# An antibody Fv against a clostridial DUF3343 protein

The target was a DUF3343 domain-containing protein from Clostridia, possibly just one domain of it.

Target sequence: MSIRYNLYITFPSIHDVLAMEKALKSVRDTSIRFEIVPTPQSLTKSCSSCIKTDEQNKGAILEIARKTHIPVTGVYLMEDKFS

Starting Fv, with heavy (HC) and light (LC) chains each numbered sequentially: VH: DVQLQESGPSLVKPSQTLSLTCSVTGDSISRNSWSWIRKFPGNRLEYMGYVFSKEFTYYNPSLKSRISITRDTSKNQYYLDLNSVTTEDTATYYCANYGFEYWGQGTLVTVSA VL: DIVLTQSPATLSVTPGNSVSLSCRASQSVIRFLHWYQQKSHESPRLLIKYVSNRISGIPSRFSGSGSGTDFTLSINSVETEDFGMYFCQQDLSNTQTFGGGTKLEIK

Folding the sequences together gives this model.
């Protein structure tokens, strides 16, 4: 795998980001690696913070948000280069 | 180095449950979502669903009342159970990781009386 | 469900020539569109993810383009090992779907 991709998941407000953080930390029998990061300038402006995670977690995060009724405003793919 | 291998019966009778196992080596199944896909005669592919955890599992709506995908992290295996099968469930069944970078070799399951 | 329509259903080509395979989505999948090859008696092989990003080890003669609803897989200078089935797939949401496939065969 020569290029690493990360997902940036955006929410209407910081309240939703923090609710999503709580939901992700509460998952049992597994773990999801994620970060709360400033929303990249090239993305929508629904909230100044978003969740960054590995591309393979997309399905799980969307299902968690659906079951916990946390609104998602966007899902974006960003290349992760070490430069 | 991630490898997936399907195992289970190749012949199942109508109305019974089709049960398959996917054995995973080279990665822990506890961190990611793991999928089942099937290919019908005529080359049509259908996404069946994935398991992430007991609470957060996705099933294709067309299969929702009949399908269960579960896992056993201590064996590094995950499973497909498809209830009440008919001849229309005859297909080659594949396990794959969520991103579909790694696939098992596939196992043909025939549903016949 | 998002329907992916691939065309043509069958494409006959002489090795050395170039081809383009089409995938149309019934609604926008943004860039969540991926391409797979499946040869006889083999499992699908991921070629390109996110429209245009070639997977490591895939020959550079494979390329992808498009956005939204219209996507193309291009194979420059087709080689004999390229014959087989090609599928597009979308995973915009958990309701994932595959196209019906294009068979690439020797002319």
């Amino acid at each position: 795998m020569s290029i690493r991709y990360n997902l940036y998941i955006t929410f209407p407000s910081i309240h939703d980001v923090l609710a999503m953080e709580k939901a992700l930390k509460s998952v049992r029998d597994t773990s999801i690696r994620f970060e709360i990061v400033p929303t990249p300038q090239s993305l929508t402006k629904s909230c100044s913070s978003c969740i960054k995670t590995d591309e393979q977690n997309k399905g799980a995060i969307l299902e968690i948000a659906r079951k916990t009724h946390i609104p998602v405003t966007g899902v974006y793919l960003m290349e992760d280069k070490f430069s | 180095d991630v490898q997936l291998q399907e195992s289970g019966p190749s012949l199942v009778k109508p109305s019974q449950t089709l049960s398959l196992t996917c054995s995973v080596t080279g990665d822990s199944i506890s961190r990611n979502s793991w999928s089942w896909i099937r290919k019908f005669p005529g080359n049509r592919l259908e996404y069946m669903g994935y398991v992430f955890s007991k609470e957060f599992t996705y099933y294709n709506p067309s299969l929702k009342s009949r399908i269960s995908i579960t896992r056993d992290t201590s064996k590094n295996q995950y499973y497909l159970d498809l209830n009440s099968v008919t001849t229309e469930d005859t297909a080659t069944y594949y396990c794959a990781n969520y991103g579909f970078e790694y696939w098992g070799q596939g196992t043909l399951v025939t549903v016949s009386a | 469900d998002i329907v992916l329509t691939q065309s043509p259903a069958t494409l006959s080509v002489t090795p050395g020539n170039s081809v383009s395979l089409s995938c149309r989505a019934s609604q926008s999948v943004i860039r969540f569109l991926h391409w797979y090859q499946q040869k006889s008696h083999e499992s699908p092989r991921l070629l390109i993810k996110y429209v245009s990003n070639r997977i490591s080890g895939i020959p550079s003669r494979f390329s992808g383009s498009g956005s939204g609803t219209d996507f193309t897989l291009s194979i420059n200078s087709v080689e004999t090992e390229d014959f087989g089935m090609y599928f597009c797939q979308q995973d915009l949401s958990n309701t994932q779907t595959f196209g019906g496939g294009t068979k690439l065969e020797i002319k």

All structures, and all judgments of whether a mutation strengthened, weakened or preserved binding, came from computation rather than measurement.

## The CDR2 loops and LC CDR3

The first step paired HC F52Y with LC Y50I and was predicted to destabilize the complex severely. In the starting design, which served as the reference, HC F52 had nestled among target V27, T30, I32 and A60. LC Y50 had rested against target Y5, E55 and L77 and hydrogen-bonded to that glutamate. The variant could not be placed reliably, so neither the added hydroxyl nor the lost ring could be singled out.

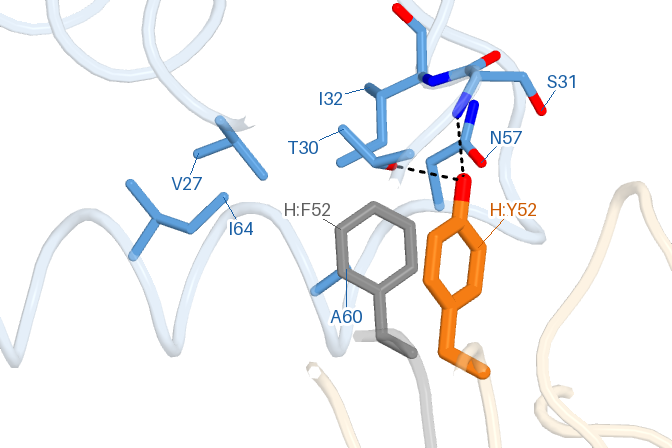
HC F52Y near target V27, T30, I32 and A60, with the old side chain in gray, the new one in orange and target residues in blue. In every panel, a dashed line is a polar contact in that particular model; a bond that most other predictions lack is treated as absent in the text.

Next came LC N53T with LC N94E, which sharply diminished predicted binding. LC N53, in CDR2, had touched and hydrogen-bonded to target Y5, while LC N94, in CDR3, had lain against target G59 and bonded to its backbone. No trustworthy pose emerged. Glutamate cannot donate a hydrogen bond as asparagine does, and its charge may have been unwelcome near target E63.

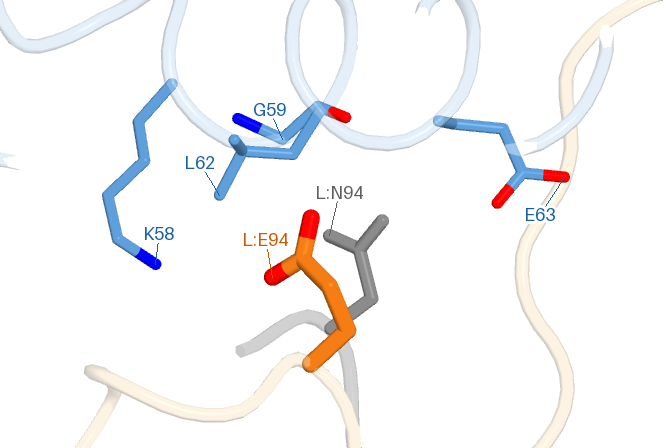
LC N94E with target K58, G59, L62 and E63.

LC D91S and LC N94D, both in CDR3, were together predicted to be strongly destabilizing. LC D91 had made a backbone hydrogen bond with target K58, and the new arrangement was too uncertain to read. Aspartate kept the size of asparagine at LC 94 but not its donor group, a plausible cost that could not be separated from the change at LC 91.

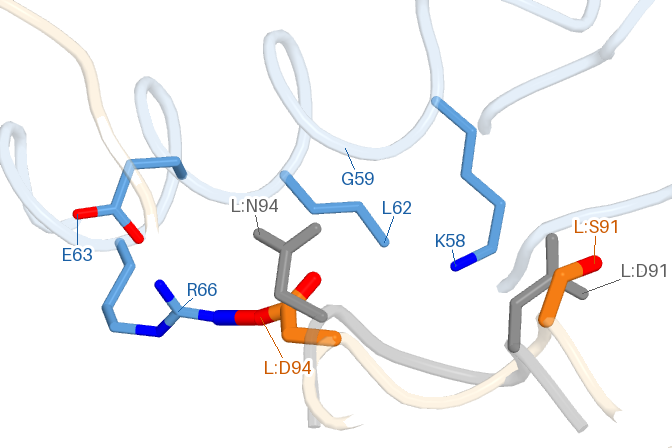
LC N94D and LC D91S near target K58, G59, L62, E63 and R66.

Combining LC N53L with LC L92Y diminished predicted binding. Leucine at LC 53 still touched target Y5 but could not hydrogen-bond to it. LC L92 had only grazed target K58 and L62, whereas the tyrosine formed a backbone hydrogen bond with that lysine. Elsewhere, LC F32 reached target L7 and HC F56 lost touch with target E63. The losses may have outweighed the gains.

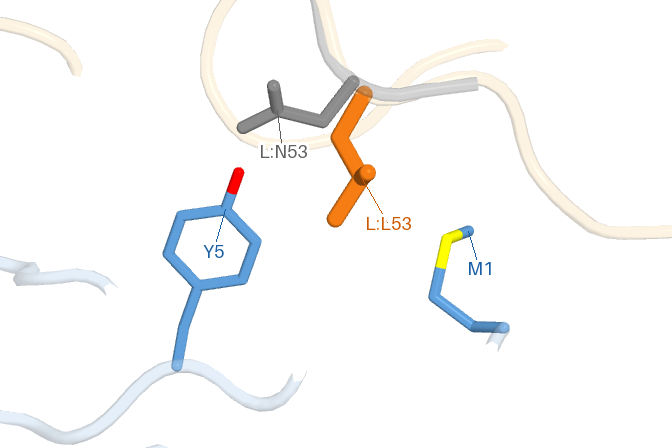
LC N53L beside target M1 and Y5.

## Around target E55, Q56 and K58

A large drop in predicted binding followed LC K49R with LC Y50T. Both original residues had engaged target E55, the framework lysine through a salt bridge and the tyrosine through a hydrogen bond. The variant had no dependable pose. Arginine kept the positive charge, but threonine was probably too short to span target Y5, E55 and L77 as the ring had.

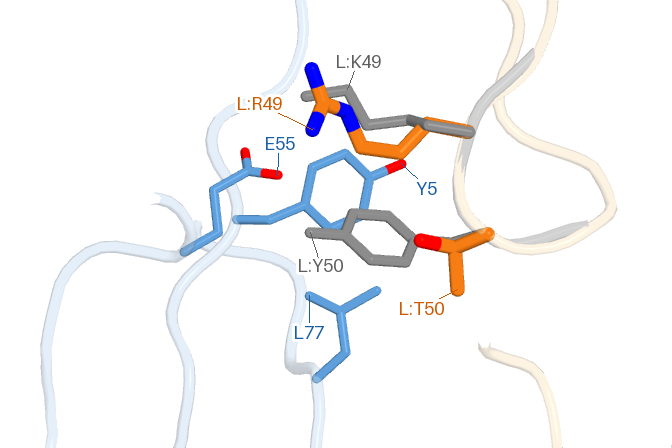
LC Y50T and LC K49R near target Y5, E55 and L77, with the variant laid onto the earlier design's pose.

HC Y98K, alone in CDR3, was predicted to destabilize the complex greatly. The tyrosine had leaned on target Q56 and G59 and hydrogen-bonded to the glycine's backbone. With lysine, the binding mode became uncertain. Glycine leaves the helix backbone exposed, and a flat ring probably covered it better than a flexible, charged chain could.

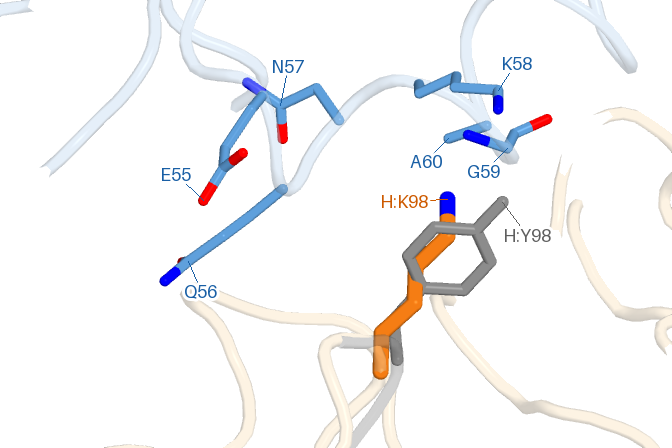
HC Y98K among target E55, Q56, K58, G59 and A60.

LC L92E was predicted to boost binding and became the new reference. Where leucine had scarcely met the target, the glutamate made a backbone hydrogen bond with target K58. Across the interface, HC F52 and HC R71 gained hydrogen bonds to target T30, while HC S30 lost its own. Tyrosine at LC 92 had also bonded to target K58, so attraction between opposite charges may have mattered here, although no salt bridge appeared.

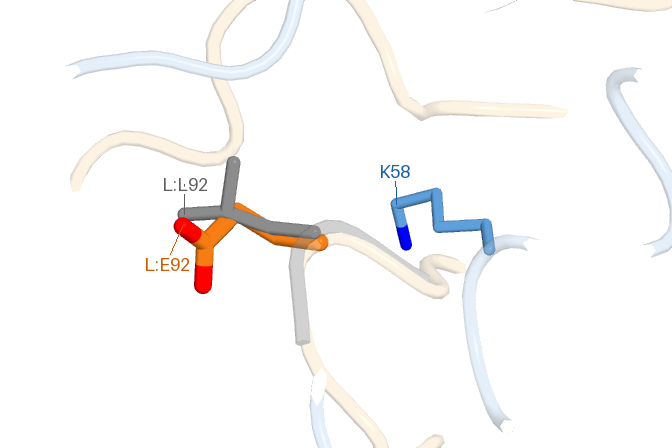
LC L92E next to target K58.

## The target loop from V27 to I32

HC S53G, in CDR2, was predicted to destabilize the complex. Serine had brushed target V27, R28 and T30, and glycine only skimmed target D29. The neighboring HC F52 lost its backbone hydrogen bond to target T30, suggesting that glycine's flexibility loosened a loop that positioned other contacts.

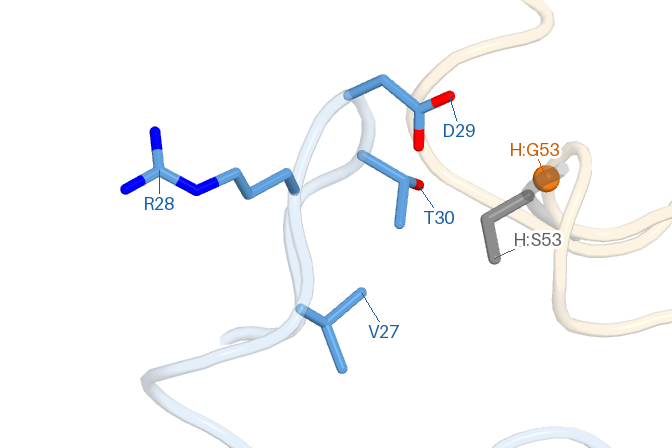
HC S53G facing target V27, R28, D29 and T30.

HC S30T together with LC N53T boosted predicted binding, and both were carried forward. In HC CDR1, serine had made only glancing contact with target D29, T30 and S31. Threonine settled against target D29 and formed a backbone-to-backbone hydrogen bond with target S31. LC T53 kept the hydrogen bond to target Y5 and added contact with target I3. Threonine's combination of methyl and hydroxyl plausibly suited both sites, though neither mutation was tested alone. The result also cast suspicion on LC N94E, the earlier partner of LC N53T.

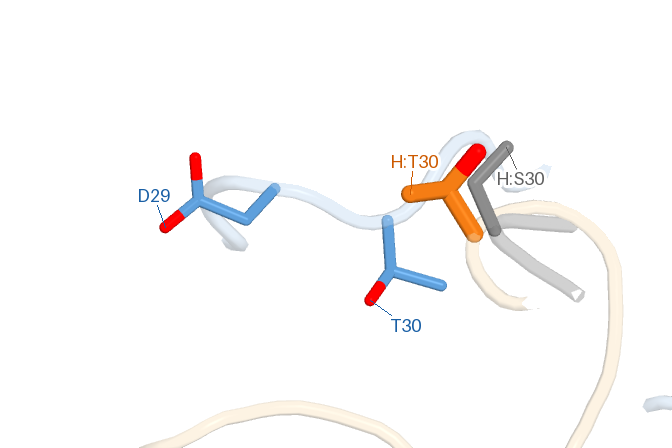
HC S30T beside target D29 and T30.

## The target helix from K58 to K67 and its flanks

Predicted binding fell steeply with LC F32M and LC N94L. In CDR1, LC F32 had pressed against target K58 and L77, but methionine only grazed target K58 and V75. Leucine at LC 94 gave up the hydrogen bond to target G59 and made little contact. Despite some new contacts elsewhere, HC F52 and HC R71 lost their bonds to target T30, LC Y50 left target Y5, and HC E101 approached the like-charged target E55. Such scattered changes suggested that the whole Fv had shifted.

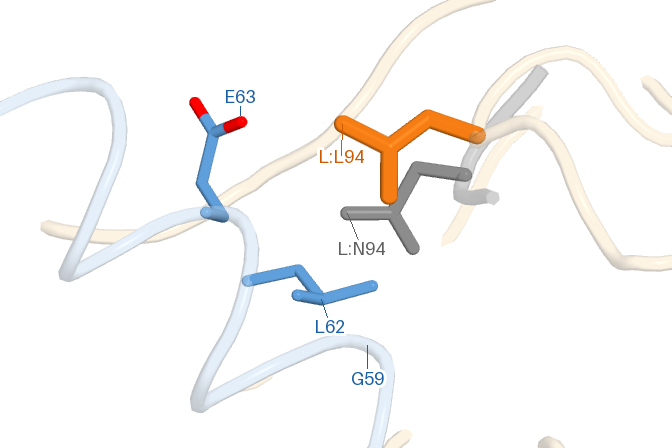
LC N94L near target G59, L62 and E63.

The pair HC F52A and LC N94Q was predicted to destabilize the complex substantially. Alanine retained the backbone hydrogen bond to target T30 and contact with target A60, but no longer filled the space among target V27, T30 and I32. Glutamine kept the bond to target G59 and added one to target E63, while HC Y98 lost contact with target Q56. Emptying the largely hydrophobic patch seemed the likelier cost.

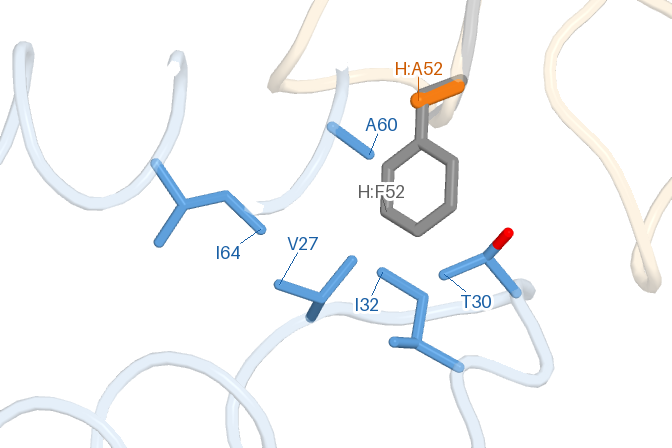
HC F52A with target V27, T30, I32, A60 and I64.

Shortening the acid through LC E92D greatly diminished predicted binding. Both residues made the same backbone hydrogen bond with target K58, and nothing else changed visibly, so the contacts did not explain the result. Negative charge alone was evidently not enough.

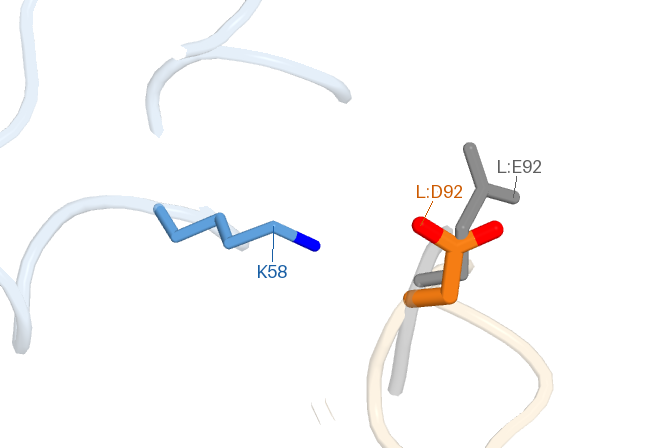
LC E92D next to target K58.

## Aromatic side chains across the interface

HC F56Y with HC Y58F, both in CDR2, was predicted to stabilize the complex, and this variant became the reference. HC Y56 lay against target V27, I64 and K67, as phenylalanine had, and HC 58 remained at the fringe of target E63. The differences lay elsewhere: HC K54 gained a backbone hydrogen bond to target D29 and HC R71 a salt bridge with it, while HC T30 lost contact with that aspartate. A subtle reseating of the loop may have helped, but neither mutation could be credited alone.

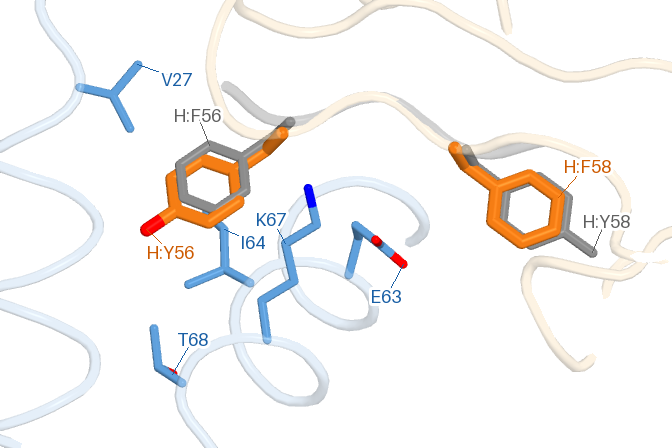
HC F56Y and HC Y58F near target V27, E63, I64, K67 and T68.

HC F52Y plus LC Y50F was predicted to diminish binding sharply. HC Y52 kept the phenylalanine's contacts, but its hydroxyl found no partner. LC F50 still covered target Y5, E55 and L77 but lost the hydrogen bond to the glutamate, which also had HC E101 close by. HC T30 regained contact with target D29, yet the recent HC K54 and HC R71 links to it disappeared, as did a bond from LC K49 to the backbone of target I3. Either burying a hydroxyl or removing a bonded one could have been responsible.

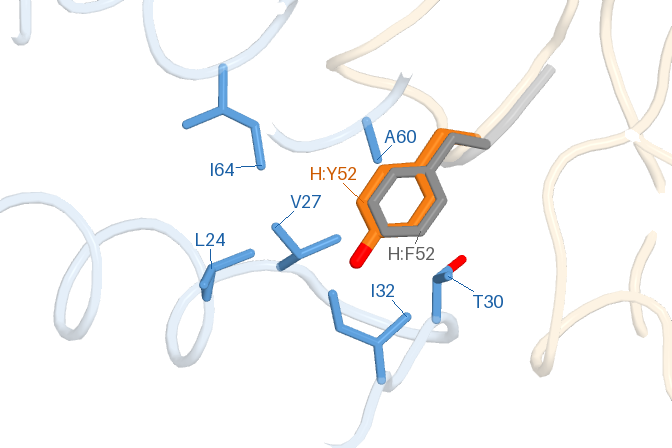
HC F52Y among target L24, V27, T30, I32, A60 and I64.

HC Y98T with LC N94Y was predicted to be heavily destabilizing. Both original side chains had touched target G59 and hydrogen-bonded to its backbone, and the variant yielded no credible pose. Threonine may have been too short for that role and tyrosine too bulky.

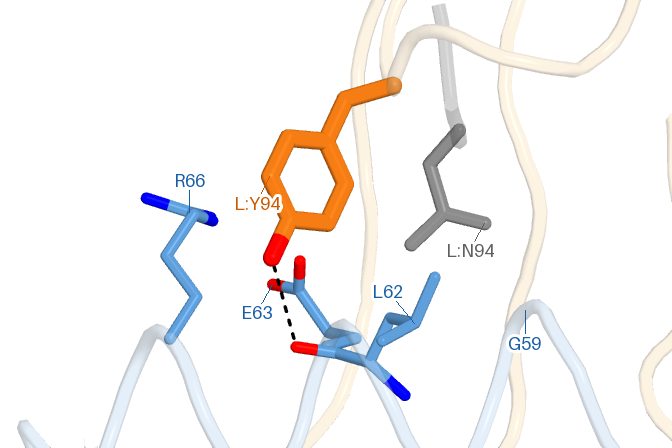
LC N94Y near target G59, L62, E63 and R66.

## What the target wants from a binder

The best design carried HC S30T, F56Y and Y58F with LC N53T and L92E. It had a confidently modelled interface and was predicted to bind far better than the start.

Final sequences: VH: DVQLQESGPSLVKPSQTLSLTCSVTGDSITRNSWSWIRKFPGNRLEYMGYVFSKEYTFYNPSLKSRISITRDTSKNQYYLDLNSVTTEDTATYYCANYGFEYWGQGTLVTVSA VL: DIVLTQSPATLSVTPGNSVSLSCRASQSVIRFLHWYQQKSHESPRLLIKYVSTRISGIPSRFSGSGSGTDFTLSINSVETEDFGMYFCQQDESNTQTFGGGTKLEIK

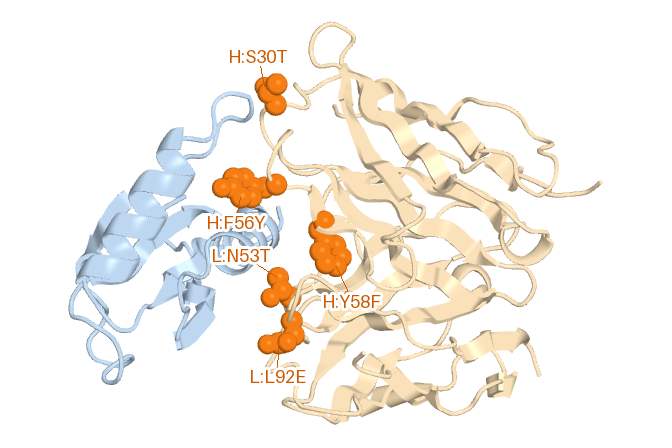
The final complex, with the target in pale blue, the binder in pale orange and side chains that differ from the start as orange spheres.

The predictions favored surrounding target G59 with side chains able to bond to exposed backbone: HC Y50, HC Y98 and LC N94. On one flank, they favored phenylalanine at HC 52 against target V27 and I32, an aromatic ring at HC 56 against target I64 and K67, and HC R71 paired with target D29. On the other, LC K49 and Y50 engaged target E55, and LC F32 covered target K58 and L77. Glutamate was preferred at LC 92, and threonines at HC 30 and LC 53 helped as a pair.

Lysine at HC 98, glycine at HC 53 and aspartate at LC 92 were each disfavored on their own. Every variant replacing HC F52, LC Y50 or LC N94 also fared far worse, though always with a second mutation present. Overall, the predictions favored keeping these central residues and refining the rim around them.